# Reading the interface of a minibinder for a bacterial DUF433 protein

The starting design is a 90-residue minibinder that lays three helices against a bacterial DUF433 domain-containing protein. Everything said here about structure and binding comes from computer prediction, and none of it from a laboratory measurement.

The target's sequence: MIEKSYVEKREGGYWVADSRVSLDSIVYAFLEGHTAESIQQSFPVLTLEQVYGSITYYLANGESIDAYLQEQQAAFEALKDKLRRRHPQMAQRMAEIKQQRQAAQA

The starting design's sequence: SMLTKAELTAILEKLYAMAESPPSAIRDVVKALKALLAILKQYPQDDPEIKWLVDSTEDLIKIGEEYVAERKREFERWLSGEGGPNRRNQ

Computed backbone of the complex, before any changes:
Amino acid sequence: MIEKSYVEKREGGYWVADSRVSLDSIVYAFLEGHTAESIQQSFPVLTLEQVYGSITYYLANGESIDAYLQEQQAAFEALKDKLRRRHPQMAQRMAEIKQQRQAAQA
Amino acid sequence: SMLTKAELTAILEKLYAMAESPPSAIRDVVKALKALLAILKQYPQDDPEIKWLVDSTEDLIKIGEEYVAERKREFERWLSGEGGPNRRNQ
Repeated sequence: MIEKSYVEKREGGYWVADSRVSLDSIVYAFLEGHTAESIQQSFPVLTLEQVYGSITYYLANGESIDAYLQEQQAAFEALKDKLRRRHPQMAQRMAEIKQQRQAAQA
Repeated sequence: SMLTKAELTAILEKLYAMAESPPSAIRDVVKALKALLAILKQYPQDDPEIKWLVDSTEDLIKIGEEYVAERKREFERWLSGEGGPNRRNQ
């Protein structure tokens, strides 16, 4: 019998095993107070076993995963800032489209 | 079956907006941008609007690939204990 692994370390991060769902997504939902069943409904590609396994992994490794999540969030905010600086015309067009959508809904 | 310039622009704008998604989505956004670039290369490259779309798409791909590569390197360092909080634990 092979011991199951519920979390994969690949592609620059932690992932729910056998899926394209980031561990980050499961952990944030858990920390917001959602049950494993509620989380599974938000990620229907996952089994309830995969959700519980991911939560258990987090609980066993909480300090390390918390530090990892903080670093990932900081890097992602830096990426978003770079995108806005490098592509101001695209950012402007997105603002115009959001304005048009809001006006049409009025 | 050729997309209009307006449709190509709308696709690029949607992909740019998805870059504000969780970090896990960036890899998929880069793949979609590469597919869009391949389509854009079939249009007249001297058209200023096509040129703007190509240049923007290429730069978004570059930024996304650099981000993904950087996250891979930092994660490898994290796993080895060189860049993470465990470096200093005795």

The binder's first helix lies along the target's helical surface from K80 to M94. Its second reaches the target's F76 and L79, as well as E11, W15 and R20. Its long third helix runs from the target's H87 and R86, past Y68, to a strand and turn spanning K9 to Y14. Each step below makes one or two replacements in the working design, meaning the best binder so far.

## The target's helical face, from F76 to M94

Is P23->I together with E66->L a neutral change as far as binding goes? No, it is predicted to be severely detrimental. The binder's P23, at the start of the second helix, rests on the target's F76, while its E66, in the third helix, only grazes the target's K82. The variant cannot be placed reliably, so its new contacts are unknown. Proline's rigid ring may help set the start of that helix, but this pair cannot tell us which replacement is responsible. The starting design stays.

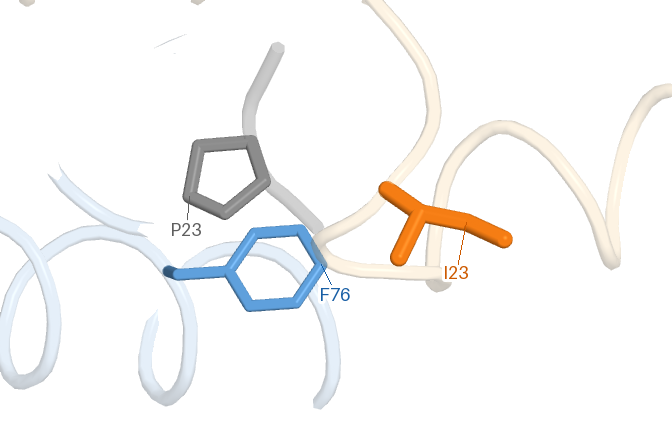
P23->I beside the target's F76, with the variant laid onto the earlier pose, the old side chain gray, the new one orange and target residues blue. Dashes in these pictures mark polar contacts in a single prediction; the text counts only contacts that most of the models share.

Could you assess whether D59->N makes this a better or a worse binder? A far worse one, by prediction. In the third helix, the binder's D59 forms a salt bridge with the target's R86 and both hydrogen-bonds to and rests against its H87. Asparagine, similar in size but uncharged, keeps only the packing on H87. The binder's E66 picks up R86, but its K31 comes near the like-charged target R20, and its Y16 and I63 lose some packing. The likely lesson is that this spot needs the negative charge as well as the shape, and D59 is retained.

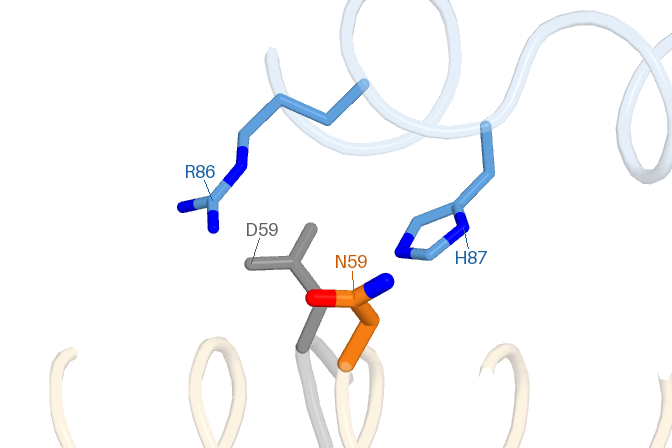
D59->N with the target's R86 and H87.

Is binding lower or higher after E20->L? Higher, in the model. This first-helix residue lies against the target's K80 both before and after, and elsewhere the binder's R27 leaves the target's W15, so the contacts alone do not explain the gain. Lysine has a long hydrocarbon stem, however, and the target's L83 is nearby, so leucine plausibly suits these surroundings better than a carboxylate does. L20 joins the working design.

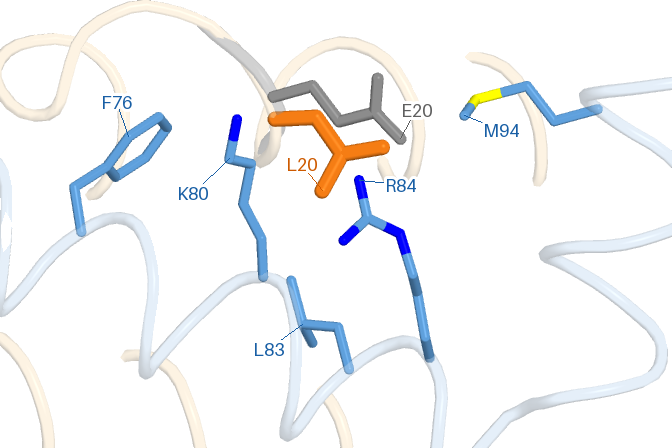
E20->L among the target's F76, K80, L83, R84 and M94.

Will E13->D with E66->I let the binder engage the target more strongly? No, it is expected to bind about as strongly. In the first helix, the shorter aspartate preserves the binder's salt bridge and packing with the target's R93. Binder E66, which in the working design pairs with the target's K82, becomes an isoleucine with no lasting contact. The binder's I26 also shifts from the target's L79 to F76, and its I63 leaves R86. The bridge to K82 looks dispensable, and neither replacement is kept.

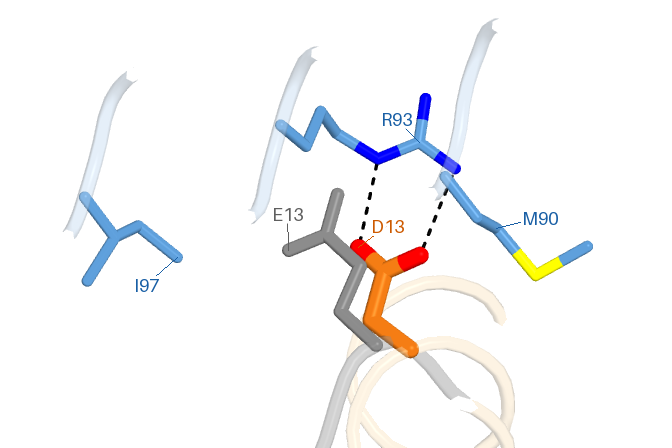
E13->D near the target's M90, R93 and I97.

Does A17->R hurt binding? No, predicted binding is essentially unchanged. The binder's A17, in the first helix, just brushes the target's M94, and arginine's longer chain settles against it. Meanwhile the binder's W52 loses touch with the target's M90. An added contact need not be an added benefit, and alanine stays.

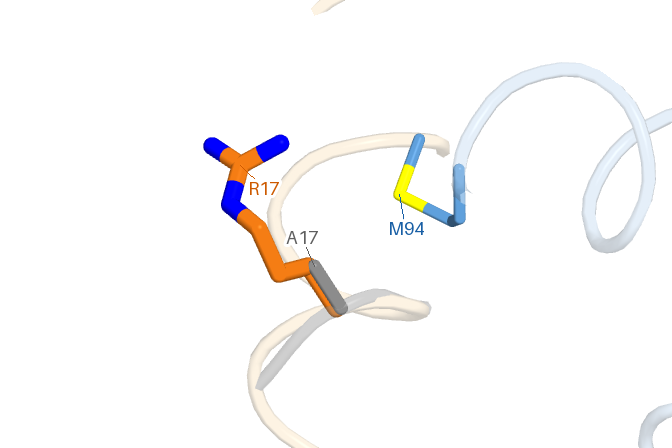
A17->R beside the target's M94.

Is E66->A neutral for binding? Yes, the prediction is neutral. Alanine gives up the salt bridge to the target's K82 and makes no stable contact in its place, and binder W52 again leaves target M90. With position 66 changed on its own, we have firmer evidence that this bridge contributes little, perhaps because water competes well for both charges. The working design is unchanged.

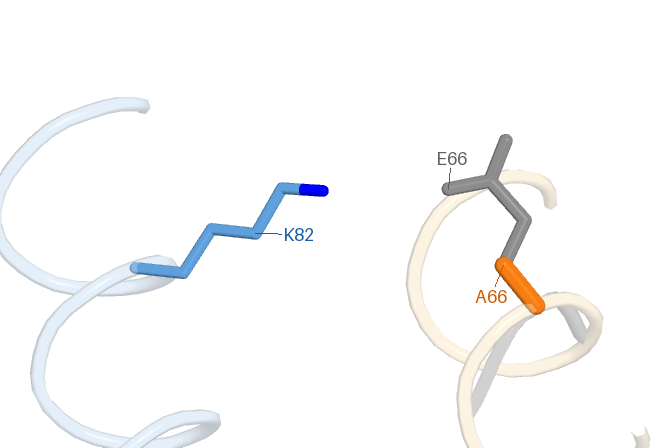
E66->A opposite the target's K82.

## The target's strand and turn, and the charged contacts

Does F75->I turn this into a better or a worse binder? A much worse binder, the model says. Late in the third helix, the binder's F75 nestles against the target's K9, G12, G13, Y14 and Y68. Isoleucine reaches only G12, and the binder's R27 and D28 lose their salt bridges to the target's E11 and R20. Glycines leave backbone exposed for a flat ring to lie on, so hydrophobicity alone seems insufficient here. F75 stays.

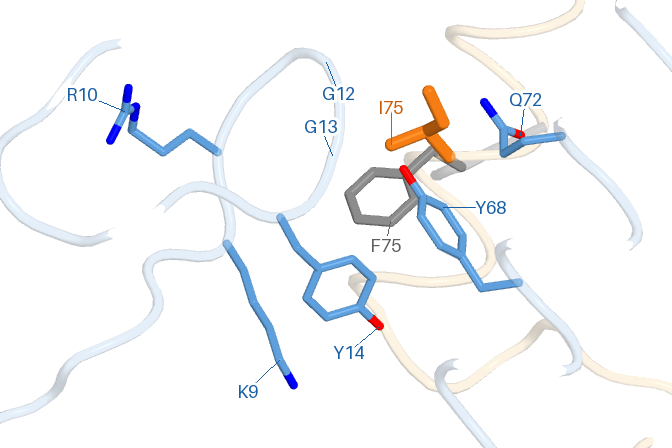
F75->I against the target's K9, G12, G13, Y14 and Y68.

Is binding lower or higher after E13->R and D28->S? It is predicted to be lower. Binder position 13 still touches the target's R93, but the salt bridge becomes a meeting of positive charges. In the second helix, serine drops the bridge that binder D28 makes with the target's R20. Either the repulsion or the lost bridge could be costly, and both replacements are set aside.

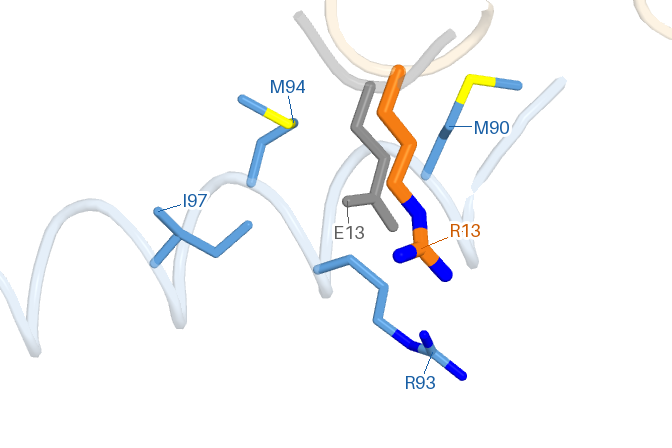
E13->R near the target's M90, R93, M94 and I97.

Will S24->T make the binder hold the target more strongly? No, about as strongly in the model. The binder's S24, early in the second helix, touches the target's W15, whereas the branched threonine has no persistent partner. Binder P23 and W52 also lose their contacts with target F76 and M90. These light contacts appear to be expendable, and serine remains.

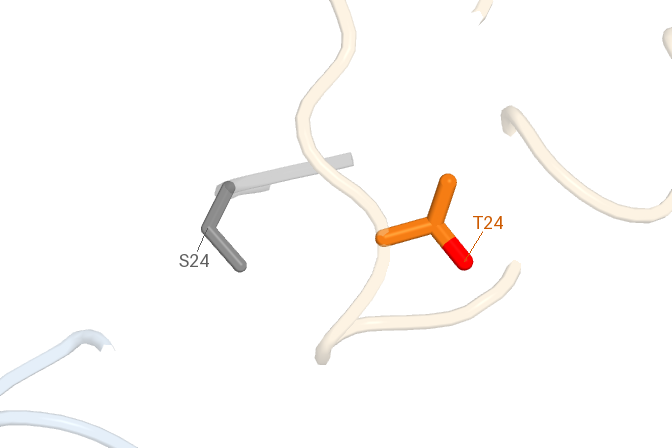
S24->T with the old binder laid onto the new pose and no target residue near enough to draw.

Does E66->K combined with Y67->R hurt binding? Yes, the predicted loss is large. Lysine puts a positive charge next to the target's K82. The binder's Y67 spreads its ring over the target's A75, F76 and L79, while arginine only skims Q72 and A75. Binder I26 leaves target L79, and binder R71 trades the target's Q72 and A75 for a hydrogen bond to the backbone of G12. Since merely removing the charge at 66 is tolerated, uncovering this hydrophobic patch is a likely cause, though the new repulsion may add to it. Neither replacement is kept.

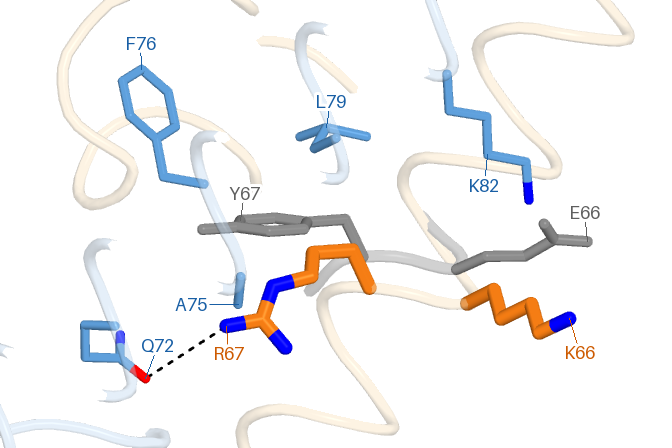
Y67->R and E66->K with the target's Q72, A75, F76, L79 and K82.

Is R27->K a neutral change? Yes, it is computed to be neutral. Lysine preserves this second-helix residue's salt bridge to the target's E11, although binder W52 once more slips off target M90. Either long, positive side chain seems to serve, and the working design keeps arginine.

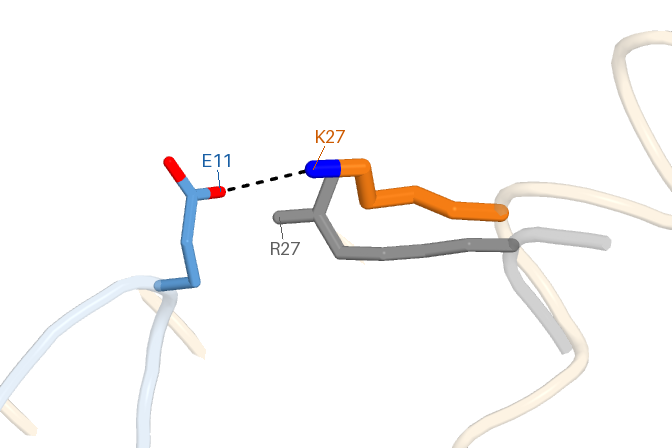
R27->K facing the target's E11.

Would you judge the binder better or worse with K72->Q? Neither, as predicted binding stays comparable. The binder's K72, in the third helix, scarcely meets the target's G12, and glutamine hydrogen-bonds to that residue's backbone. Binder R27 gains a bond to the backbone of target E11, while binder W52 leaves target M90. Such hydrogen bonds may do little more than replace bonds to water, and K72 stays.

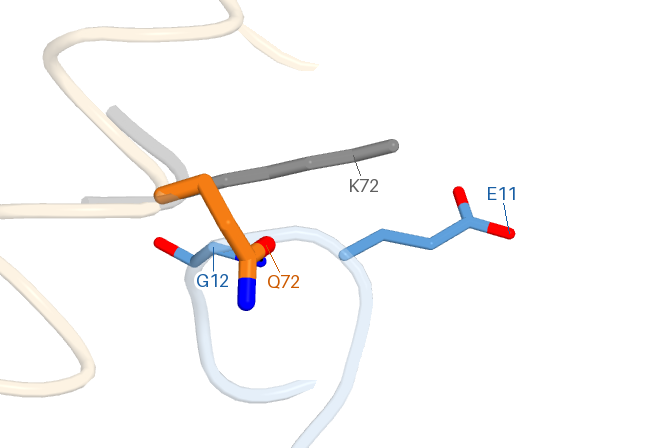
K72->Q beside the target's E11 and G12.

## Around the target's M90 and Y68

Is binding lower or higher after E13->R and S56->D? Lower, according to the prediction. This time the binder's arginine lies on the target's M90, and the bridge to R93 is gone. Binder S56, in the third helix, is at the fringe of the target's H87 and M90, and aspartate comes to rest on H87. Binder Y16 and I26 gain contacts with target H87 and F76. Both variants carrying R13 do worse, which suggests that positive charge is unwelcome near R93, but neither tests it alone. The working design stands.

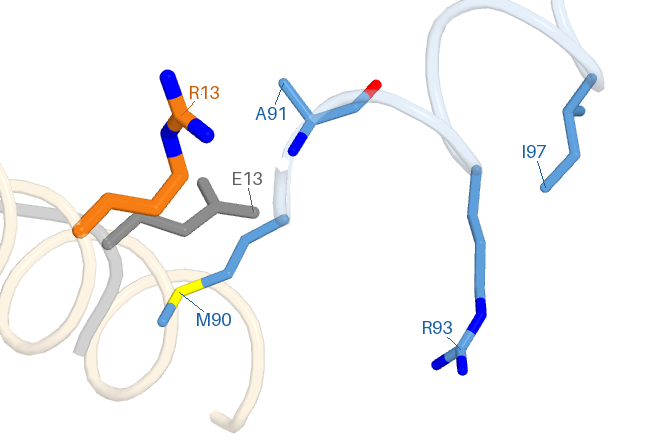
E13->R among the target's M90, A91, R93 and I97.

Will E13->L with D28->Y let the binder engage more strongly? No, its modelled binding is about the same. Leucine exchanges the salt bridge for packing against the target's M90, R93 and M94. Tyrosine loses the bridge to the target's R20 and finds no regular partner, while binder R27 gains a hydrogen bond to the backbone of target E11. Neither bridge seems essential, though the new packing may offset their loss. This points further toward R13 as the trouble in the earlier pairs. Neither replacement is carried forward.

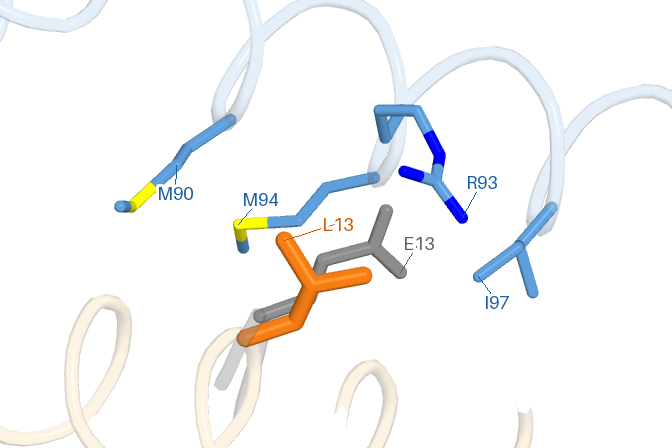
E13->L with the target's M90, R93, M94 and I97.

Does Y16->F together with P22->M hurt binding? No, it is predicted to help. The binder's Y16, in the first helix, sits on the target's L83, M90 and M94, and phenylalanine keeps these while adding H87 and A91. Binder position 22, in a loop, only grazes the target's F76 as either proline or methionine. Farther away, binder R27 gains the backbone bond to target E11, and binder W78 reaches target S64. Shedding the hydroxyl plausibly lets the ring settle into a largely hydrophobic pocket, but a contribution from M22 cannot be excluded. Both enter the working design.

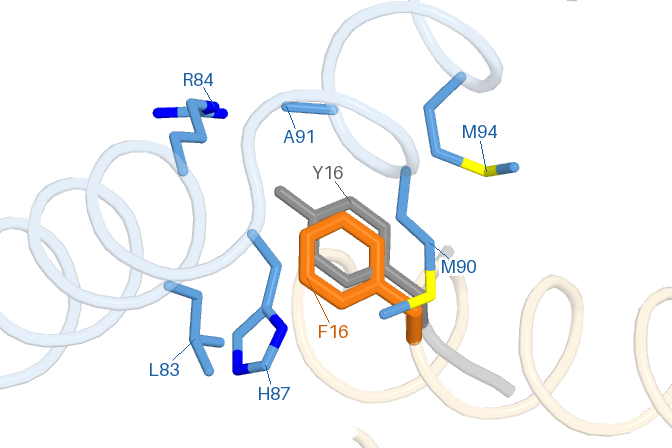
Y16->F among the target's L83, R84, H87, M90, A91 and M94.

Is R27->N with F75->E neutral as far as binding goes? No, the model finds it highly detrimental. Asparagine, shorter and uncharged, loses the binder's salt bridge, backbone hydrogen bond and packing with the target's E11. Glutamate at binder position 75, like isoleucine before it, touches only the target's G12. Losing the ring could be enough to explain the result, so the cost of N27 remains uncertain. Both replacements are dropped.

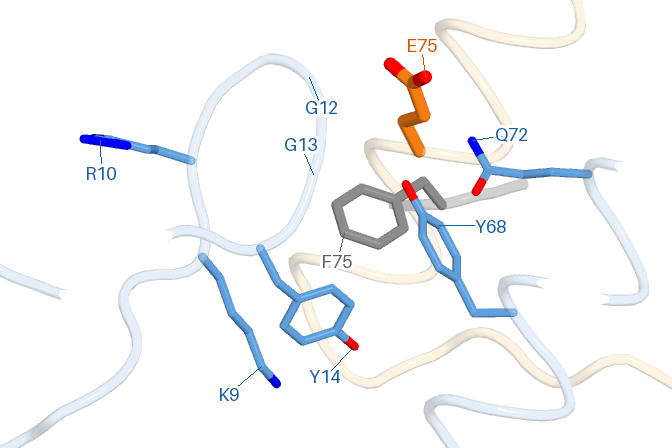
F75->E against the target's K9, G12, G13, Y14 and Y68.

Could you say whether F16->E and R71->Y make a better or a worse binder? A far worse one is predicted. The binder's F16 fills the pocket formed by the target's L83, H87, M90, A91 and M94, and its R71, in the third helix, hydrogen-bonds to the target's Q72 and lies on A75. No trustworthy placement emerges for the variant, so we cannot inspect its contacts. Burying a charge in that pocket would probably be expensive, but the loss of R71 may matter too. The working design is kept.

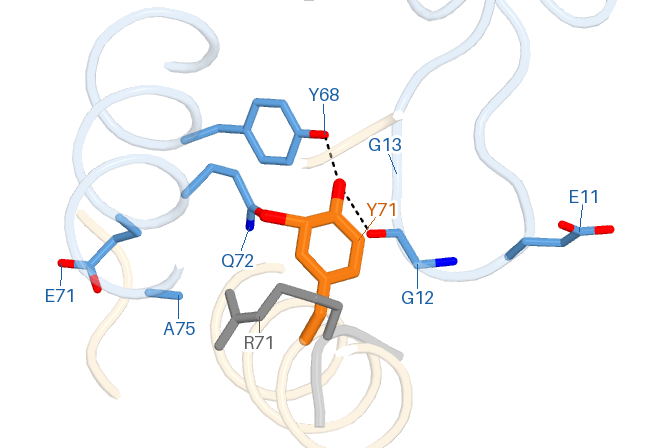
R71->Y near the target's E11, G12, G13, Y68, E71, Q72 and A75.

## The resulting interface

The best design carries E20->L, Y16->F and P22->M. It is predicted to bind far better than the starting design, with a confidently modelled interface.

Its sequence: SMLTKAELTAILEKLFAMALSMPSAIRDVVKALKALLAILKQYPQDDPEIKWLVDSTEDLIKIGEEYVAERKREFERWLSGEGGPNRRNQ

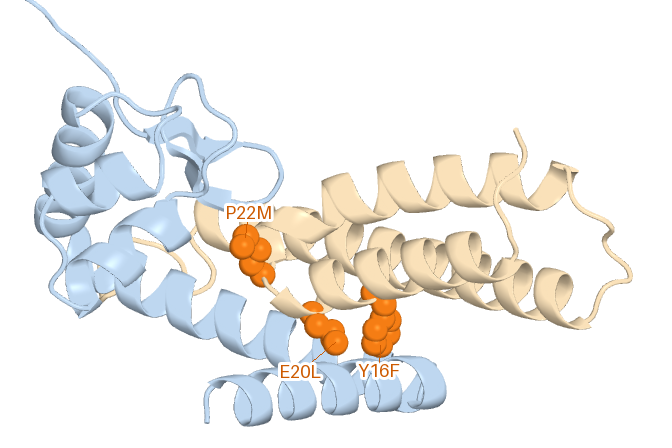
The whole final complex, with the target pale blue, the binder pale orange and side chains that differ from the start as orange spheres.

What does this target want from a binder? The predictions favor a flat aromatic ring at binder position 75, against the target's glycine turn and Y68, and an acid at 59, facing the target's R86 and H87. They also favor leucine at 20, against the target's K80 and L83. Paired replacements suggest, less firmly, phenylalanine at 16 for the pocket around target M90, tyrosine at 67 over target F76 and L79, and keeping the binder's P23 and R71. Arginine or lysine serves at 27, opposite target E11.

There is more freedom at binder positions 17, 24, 28, 66 and 72, where contacts come and go with little predicted effect, and position 13 accepts an acid or leucine. The predictions argue against neutralizing the binder's D59 or giving up its F75 ring and, more tentatively, against charge at 16 or 67 and positive charge beside the target's R93.